Designing a minibinder against a Transmembrane protein 256 homolog

The binder covers a largely helical, water-avoiding surface on Transmembrane protein 256 homolog from Rhabditida. Leucine, isoleucine and phenylalanine side chains make up much of this surface, with a few positive charges among them.

Target sequence: MNVITDVICAIPATLEGYLPKAKVPVKEVHTVVQASVQMGPIIRLAGLSGAIAVGFGAYGSHAFRNQDIDERRKQAFETASRYHLLHSVALLGSTHARFPAITAGLFAAGIALFSGTIYHYSLTGKEDFRNLTPKGGICFILAWLSFLL

The starting design is a three-helix minibinder of 71 residues: SPEEEFREYLSSPDPFAKNLIELSIAIVKAMKAAGASPEEIEKAETIVAAFMRQQGLSEDQVQEFLDGANA

A model of the two together, with the target as the first chain:
């Protein structure tokens, strides 16, 4: 039994009135297809980033449970995974921004510079990249502001 | 730790302001390269300048952003 077929067959009859019955104009179809192709890489990046963030959150719960690790490093990892997941959702939302590539680039840069550098500190104890973390925070701020355009 | 440094960074006006100005200029230039209209550029500059003032940046610092974005 195909799950996709079962879902499609379960569409209520009351929704049939919302299905289009006329052809969409060629110009409008061309524009929608181009926009969808432009947004596909952003959606895939957000999906991958979010899946990694969930995985790291689960890993962090196990990795620090049975170790005598500095509490600051444990708290750092929890912060990094929380910001990573939150901003992966925001990255998905950038497809609705006035300038989706700019907004998405800022969120992605923010994830790398903020959460990435905190993950590095949390897992290694080394602060080699700590000066990049604040720049990641500003990338997040500017990304959120870019939705107001 | 990086989180403590980030919180201290937000409390320290000079390094926060410097990086905010630099990144904001880069964003307006990226919008111009992406073909944003003069109206869209003006709107972006207005929103960012208002945020800078809310964060306590001086009018000289806001002007530094505007000058850099239009250079």
């Amino acid at each position: 039994m195909n799950v996709i077929t079962d879902v499609i067959c379960a569409i209520p009859a009351t929704l049939e009135g919302y299905l289009p019955k006329a052809k969409v104009p060629v110009k409008e179809v061309h524009t929608v297809v181009q926009a969808s192709v432009q947004m596909g890489p952003i959606i895939r990046l957000a999906g991958l980033s979010g899946a990694i963030a969930v995985g790291f959150g689960a890993y962090g719960s196990h990795a620090f449970r049975n170790q005598d690790i500095d509490e600051r490093r444990k708290q750092a990892f929890e912060t990094a995974s929380r910001y990573h997941l939150l901003h992966s959702v925001a990255l998905l939302g950038s497809t609705h921004a006035r300038f989706p590539a700019i907004t998405a680039g800022l969120f992605a840069a923010g994830i790398a510079l903020f959460s990435g550098t905190i993950y590095h500190y949390s897992l290694t104890g080394k602060e080699d990249f700590r000066n990049l973390t604040p720049k990641g925070g500003i990338c997040f701020i500017l990304a959120w502001l870019s939705f107001l355009l | 730790s990086p989180e403590e440094e980030f919180r201290e960074y937000l409390s320290s006006p000079d390094p926060f302001a410097k990086n905010l100005i630099e990144l904001s200029i880069a964003i307006v230039k990226a919008m111009k390269a992406a073909g944003a209209s003069p109206e869209e550029i003006e709107k972006a500059e207005t929103i960012v300048a208002a945020f800078m003032r809310q964060q306590g940046l001086s009018e000289d610092q806001v002007q530094e952003f505007l000058d850099g974005a239009n250079a």

All structures and changes in binding described here come from computation, and none has been measured. Each variant is made from the incumbent, the best design so far, and is compared with it. Substitutions are always in the binder, and every residue numbered above 71 belongs to the target.

What does Leu23 to Ile do in the binder's second helix?

Prediction: Computed binding goes up sharply, and this variant becomes the incumbent. Leu23 touches target Ile138, while Ile23 reaches both Ile138 and Leu142. The two side chains are equal in size, but isoleucine branches closer to the backbone, a shape that seems to fit this nonpolar patch better here.

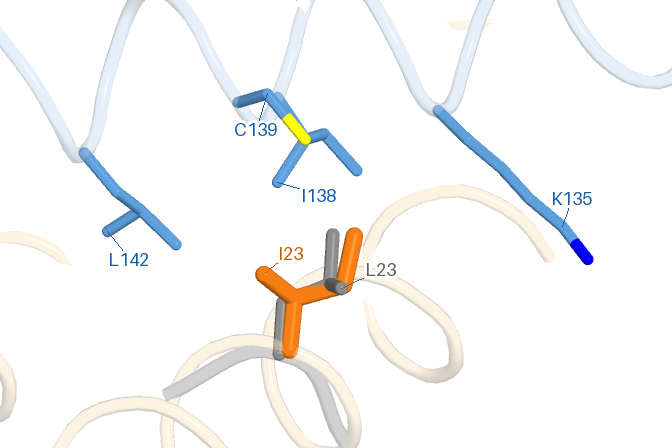
Leu23 to Ile, with the old side chain in gray, the new one in orange, and target Lys135, Ile138, Cys139 and Leu142 in blue. In every panel, a dashed line is a polar contact in that particular model; the description keeps to bonds found in a majority of the models.

What happens with Pro2 to Met, Ile23 to Trp and Phe51 to Leu, one in each helix?

Prediction: The combination is predicted to be very harmful. In the incumbent, Pro2 meets target Tyr121 and Thr133, Ile23 meets Ile138 and Leu142, and Phe51 meets Ile141 and Leu145. The variant cannot be placed reliably on the target. Tryptophan may be too bulky at position 23, but its effect is not isolated.

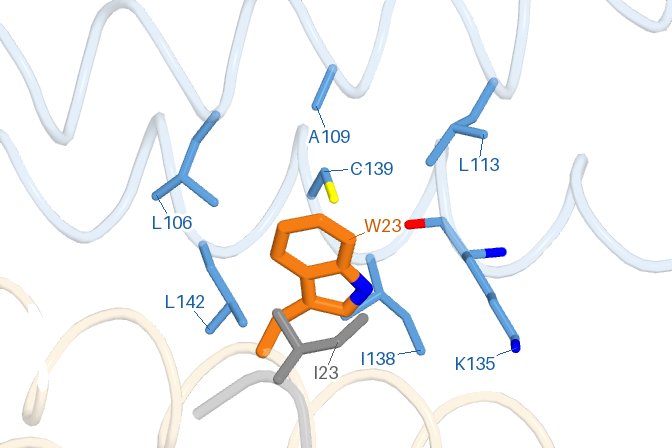
Ile23 to Trp, laid onto the earlier pose, near target Lys135, Ile138, Cys139 and Leu142.

How does the binder fare with Glu5 to Ala, Leu20 to Ile and Ser24 to Ile?

Prediction: It is a far poorer predicted binder, and its position on the target is uncertain. Alanine cannot keep the first helix's salt bridge from Glu5 to target Arg130. The other substitutions alter the second helix, where Leu20 lies against target Ile138 and Leu142 and Ser24 grazes Leu142. Any of them could contribute.

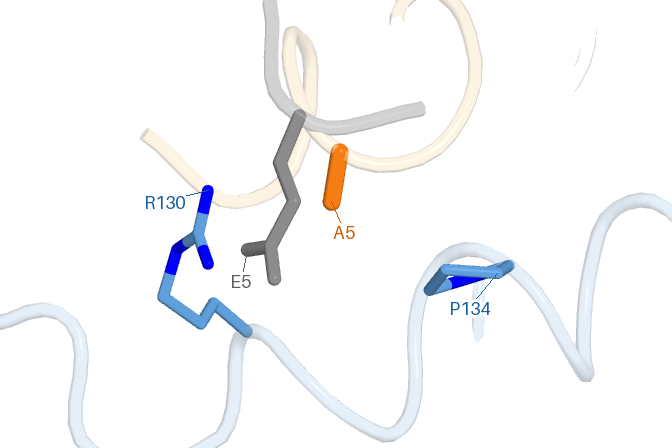
Glu5 to Ala beside target Arg130 and Pro134.

What about Phe51 to Tyr alone, in the third helix?

Prediction: Predicted binding is greatly reduced. Phe51 rests on target Ile141 and Leu145, and with tyrosine no dependable arrangement of the complex emerges. The added hydroxyl may be hard to accommodate in this particular design, though there are no new contacts to confirm that.

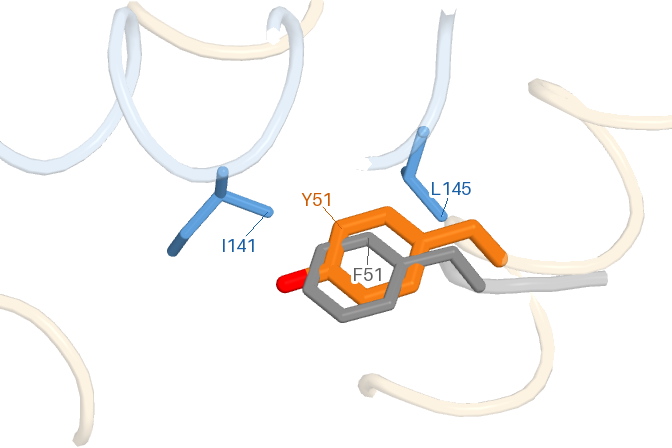
Phe51 to Tyr beside target Ile141 and Leu145.

What follows from Glu4 to Asp, Phe6 to Asn and Ser24 to Arg?

Prediction: The predicted effect is strongly negative, leaving the binder without a clear placement. Beforehand, Glu4 pairs with target Arg72, Phe6 covers Phe114, Pro134 and Gly137, and Ser24 sits at the edge of Leu142. Losing an aromatic ring and bringing a large charged group near leucine are both plausible costs.

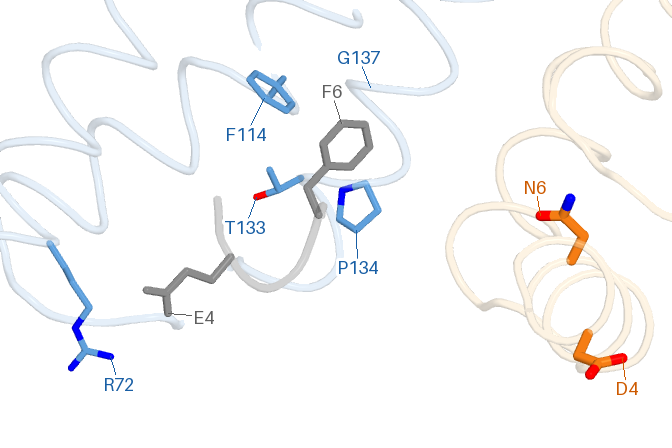
Phe6 to Asn and Glu4 to Asp, laid onto the earlier pose, near target Arg72, Phe114, Pro134 and Gly137.

How do Glu5 to Trp, Phe6 to Met and Ile23 to Glu act together?

Prediction: Computed binding goes down steeply, and the binder shifts. Trp5 trades the salt bridge with target Arg130 for contact with Ala76, Thr79 and Ile118. Met6 keeps Phe114 but exchanges Pro134 and Gly137 for Thr79 and Tyr83, while Glu23 keeps Ile138 and loses Leu142. Asn19 gains a hydrogen bond to Lys135, and the binder's tip leaves Tyr121 and Glu127. A charge against nonpolar Ile138 may be part of the cost.

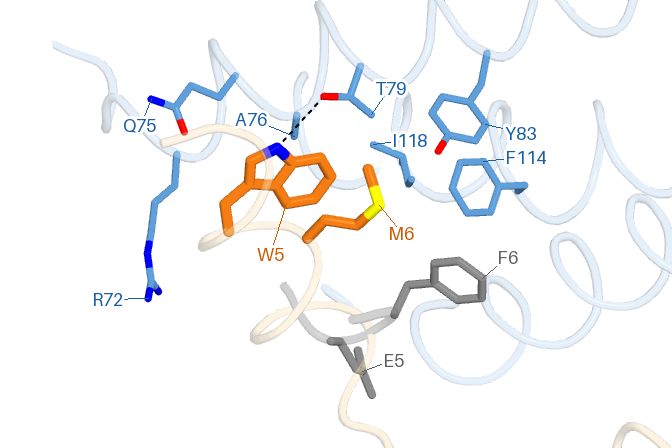
Glu5 to Trp and Phe6 to Met, with the old binder laid onto the new pose, near target Ala76, Thr79, Tyr83, Phe114 and Ile118.

What comes of Asn19 to Val, Ala34 to Tyr and Lys43 to His?

Prediction: This variant is a much poorer predicted binder, with no trustworthy model of its contacts. In the incumbent's second helix, Asn19 touches target Lys135 and Ala34 touches Phe99. In the third, Lys43 lies along target Leu149 and hydrogen bonds to the backbone of Leu148. Histidine may lack that reach, or tyrosine may crowd Phe99.

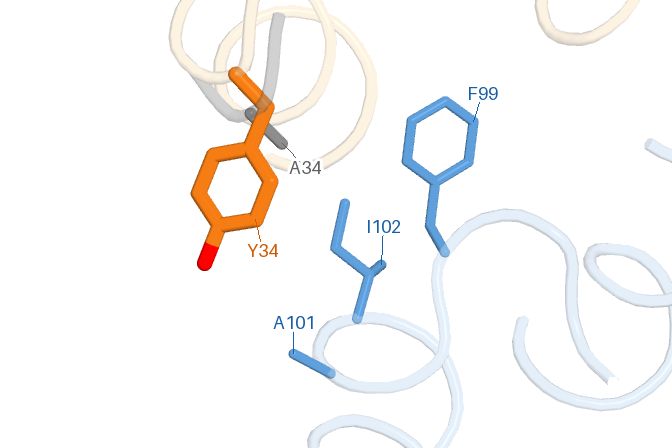
Ala34 to Tyr, laid onto the earlier pose, near target Phe99, Ala101 and Ile102.

What is the effect of Ile27 to Phe in the second helix?

Prediction: The substitution is predicted to be helpful, and it joins Ile23 in the incumbent. Ile27 contacts target Leu106 and Leu142, whereas Phe27 contacts Ile102, Leu106 and Ser146. The broad ring probably fills the space between these target helices more fully. The gain comes even though the binder's first two residues lose contacts with Tyr121 and Glu127.

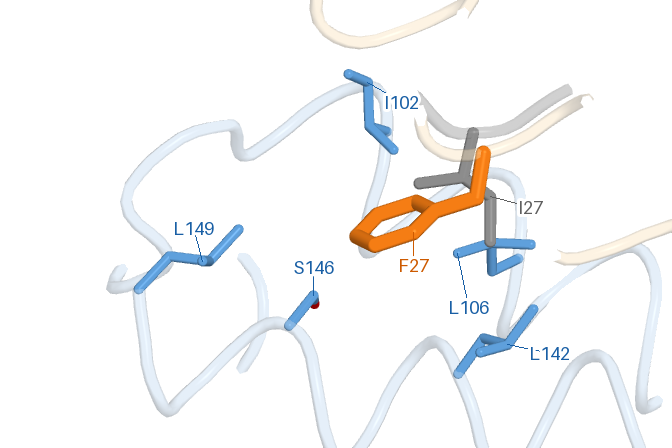
Ile27 to Phe among target Ile102, Leu106, Leu142, Ser146 and Leu149.

And Ala44 to Asp, in the third helix?

Prediction: Predicted binding is severely reduced. Both side chains touch target Leu149. Elsewhere, Asn19 gains a hydrogen bond to target Lys135 and Ala34 loses Phe99. The likely problem is a carboxylate pressed against leucine, where it gives up water without gaining a charged partner.

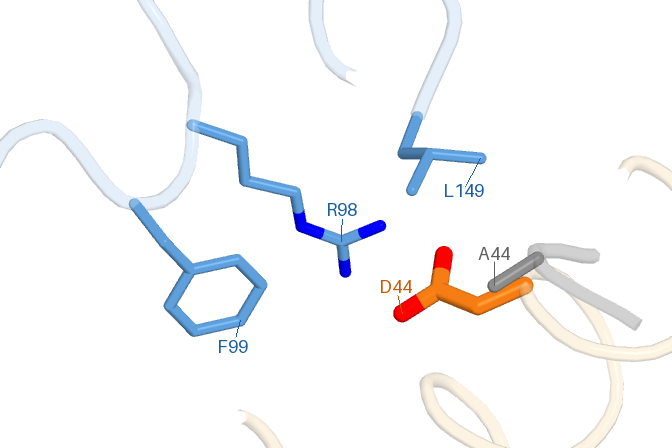
Ala44 to Asp near target Arg98, Phe99 and Leu149.

What does Ala34 to Met do at the end of the second helix?

Prediction: Predicted binding is essentially unchanged, so the incumbent keeps alanine. Met34 retains target Phe99 and adds Ile102. A flexible nonpolar chain appears to fit, but the extra contact brings no clear benefit.

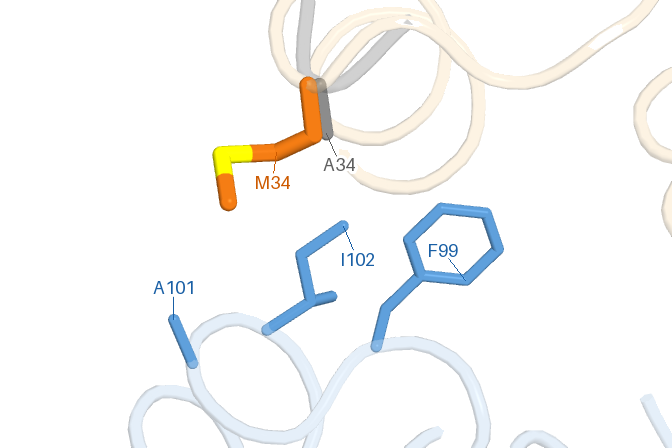
Ala34 to Met near target Phe99, Ala101 and Ile102.

How about Ala30 to Leu, one helical turn earlier?

Prediction: It is predicted to be harmless but offers no gain, and is not carried forward. Either side chain touches only target Ile102, which suggests that alanine already supplies what this spot needs.

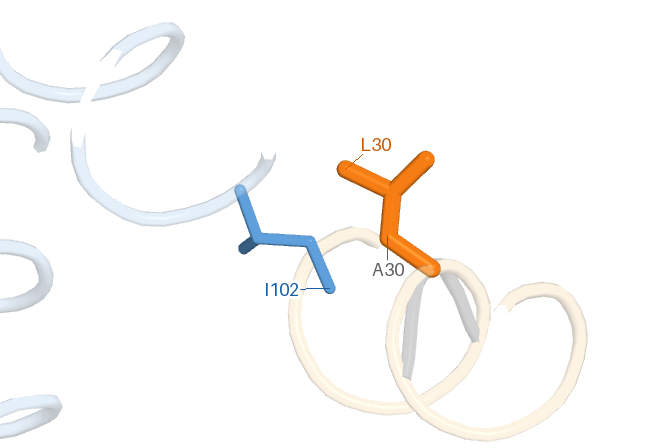
Ala30 to Leu beside target Ile102.

What happens with Ile23 to Gly, Lys43 to Leu and Phe51 to Tyr?

Prediction: The predicted effect is heavily negative. The binder moves, and none of these positions stays in consistent contact with the target. Position 23 loses Lys135, Ile138 and Leu142, position 43 loses Leu148 and Leu149, and position 51 loses Ile141 and Leu145. Glycine removes a central side chain and can loosen a helix, while leucine cannot make lysine's hydrogen bond, so the cause may be shared.

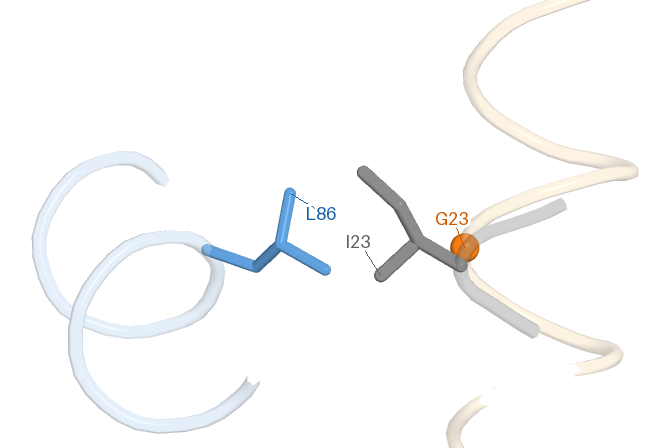
Ile23 to Gly, with the old binder laid onto the new pose and target Leu86 drawn.

What results from Ser11 to Gly, Pro15 to Thr and Phe51 to Tyr?

Prediction: Predicted binding is improved, and all three substitutions enter the incumbent. Ser11 in the first loop and Pro15 in the second helix have no lasting target contact, but Gly11 brushes target Pro134 and Thr15 rests against it. Tyr51 keeps Ile141 and Leu145. Elsewhere, Glu5 gains a hydrogen bond to Thr79 and a salt bridge with Arg82, Phe6 gains Tyr83, and Asn19 no longer lies against Lys135.

A more flexible loop may let the helices settle differently, although no single substitution can be credited. Tyr51 is very costly alone in an earlier design, so its effect appears to depend on its surroundings.

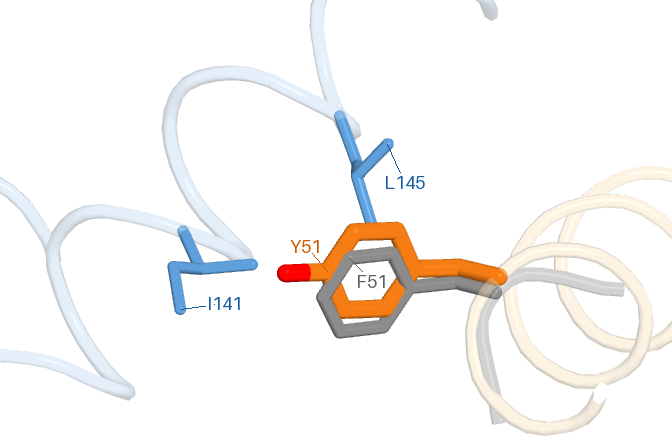
Phe51 to Tyr with target Ile141 and Leu145.

How does the design respond to Tyr9 to Ile, Asn19 to Ile and Ala30 to Gly?

Prediction: Computed binding goes down. In the first helix, Ile9 keeps target Phe114 and Thr133 but loses Ile118. Ile19 replaces a hydrogen bond to Lys135 with nonpolar contact there and at Ile138, and Gly30 scarcely reaches Ile102. Phe16 gains Ile141, but Thr15 leaves Pro134, and the salt bridges from Glu5 to Arg82 and Glu22 to Lys135 disappear. Together, the losses seem to outweigh the gains.

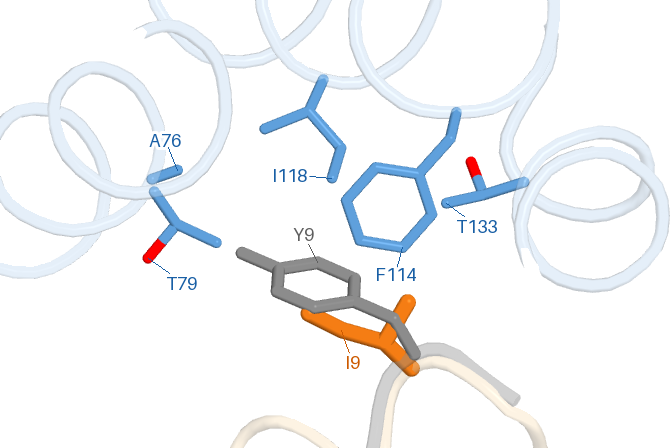
Tyr9 to Ile near target Phe114, Ile118 and Thr133.

What does Thr15 to Leu change?

Prediction: The predicted effect is about neutral, and Thr15 stays. Leucine also touches target Pro134, while Ile23 loses contact with Cys139. Threonine's hydroxyl therefore seems unnecessary here.

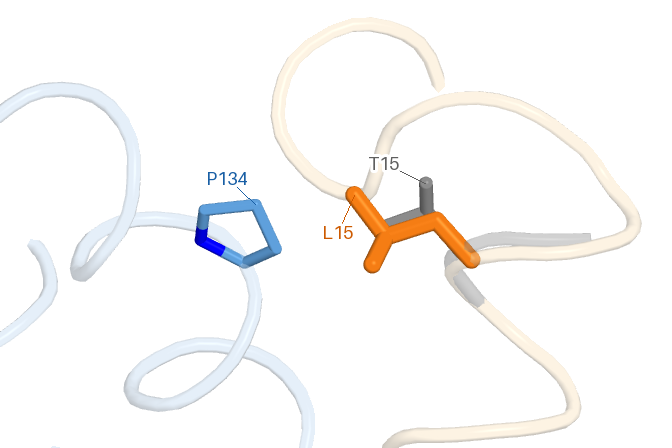
Thr15 to Leu beside target Pro134.

What about Phe16 to Trp, Ile23 to Lys and Glu40 to Leu?

Prediction: The set is predicted to be highly harmful. Trp16 adds target Ile141 to its contact with Ile138. Lys23 keeps Lys135 and Ile138 but loses Cys139 and Leu142. In the third helix, Leu40 exchanges a salt bridge with Arg98 for nonpolar contact with Arg98, Phe99 and Leu149. Phe27 gains Leu142, while Thr15, Ala30 and Met31 lose contacts. A positive charge beside target Lys135 may be costly, as may the missing salt bridge.

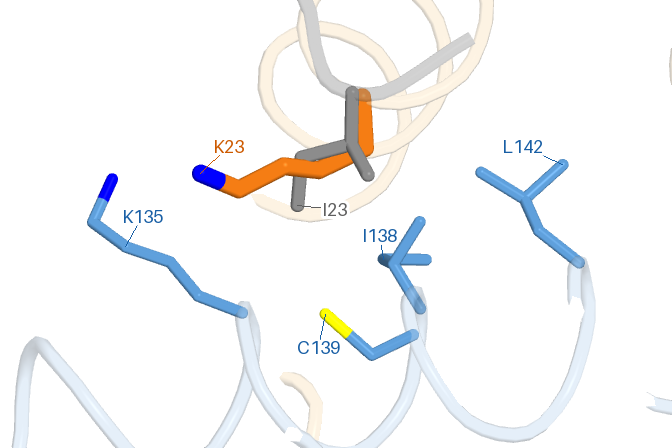
Ile23 to Lys among target Lys135, Ile138, Cys139 and Leu142.

What is the effect of Glu5 to Asp?

Prediction: Computed binding holds about level, and the incumbent stands. The shorter acid keeps a hydrogen bond to target Gln75 but loses the one to Thr79 and the salt bridge with Arg82, while Tyr9 picks up Thr79. Those polar links may contribute little, or the new contact may offset their loss.

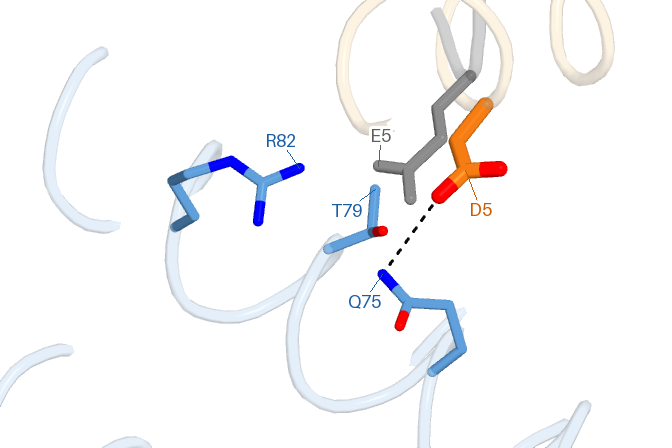
Glu5 to Asp near target Gln75, Thr79 and Arg82.

How do Tyr9 to Leu, Ser12 to Gly and Ile23 to Leu fare?

Prediction: Together they are predicted to be harmless, without displacing the incumbent. Leu9 keeps target Phe114, Ile118 and Thr133, and loop position 12 has no regular partner either way. Leu23 loses Cys139 and Leu142, but Phe27 takes up Leu142, which may explain why leucine is now tolerated. Phe16 gains Ile141 and Glu40 gains Phe99, while Glu5 loses its Arg82 salt bridge and Phe6 loses Gly137.

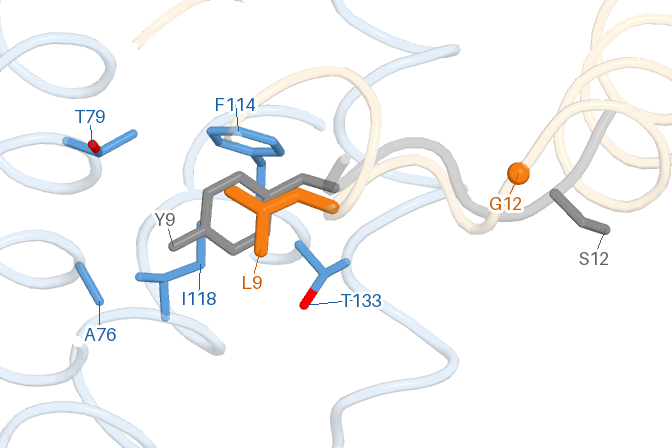
Tyr9 to Leu and Ser12 to Gly, with target Phe114, Ile118 and Thr133.

What if Tyr9 to Leu and Ile23 to Leu come with Ala26 to Gly?

Prediction: Predicted binding is again roughly unchanged, and the incumbent remains. Leu9 preserves tyrosine's target partners, and Phe27 again covers Leu142 as Leu23 withdraws from it. Position 26 in the second helix makes no persistent target contact as either residue, so glycine has little to disturb at the interface.

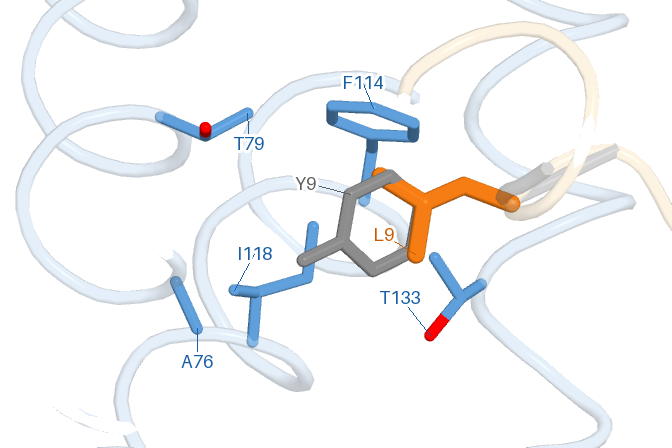
Tyr9 to Leu near target Phe114, Ile118 and Thr133.

The best design overall carries Ser11 to Gly, Pro15 to Thr, Leu23 to Ile, Ile27 to Phe and Phe51 to Tyr. It is a far better predicted binder than the start, and its interface is modelled with confidence.

Final sequence: SPEEEFREYLGSPDTFAKNLIEISIAFVKAMKAAGASPEEIEKAETIVAAYMRQQGLSEDQVQEFLDGANA

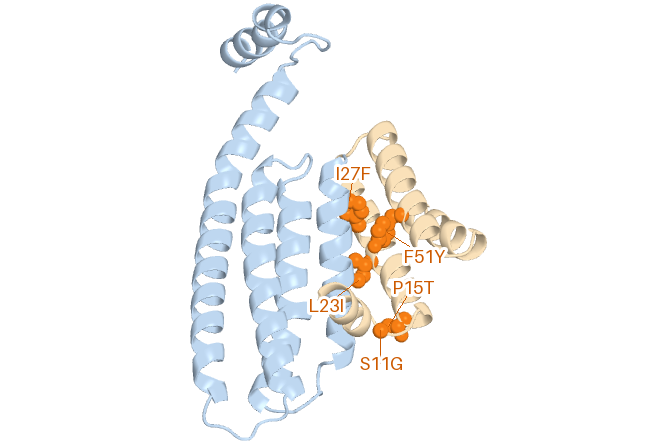
The whole final complex, with the target in pale blue, the binder in pale orange and the side chains that differ from the start as orange spheres.

The predictions favor a nonpolar core on the binder's second helix, with Ile23 against target Ile138 and Leu142 and Phe27 against Ile102, Leu106 and Ser146. Leucine at position 23 is tolerated in variants where Phe27 covers Leu142. On one side of this core, aromatic Phe6 and tyrosine or leucine at position 9 cover target Phe114, and threonine or leucine at position 15 meets Pro134. On the other, Met31 covers Phe99 and Ile102, and alanine suffices at positions 30 and 34. The third helix adds Ile47 and an aromatic ring at position 51 against target Leu145, with tyrosine favored only alongside Gly11, Thr15 and Phe27.

Around the rim, the favored design pairs Glu22 with target Lys135, Glu40 with Arg98, and Lys43 with the backbone at the target's end, while either acid serves at position 5. The predictions argue against aspartate at position 44 and, less directly because other substitutions accompany them, against charge, tryptophan or glycine at position 23 and the loss of the ring at position 6. They favor well-fitted nonpolar side chains in the center, with charges kept at the edges where they have partners.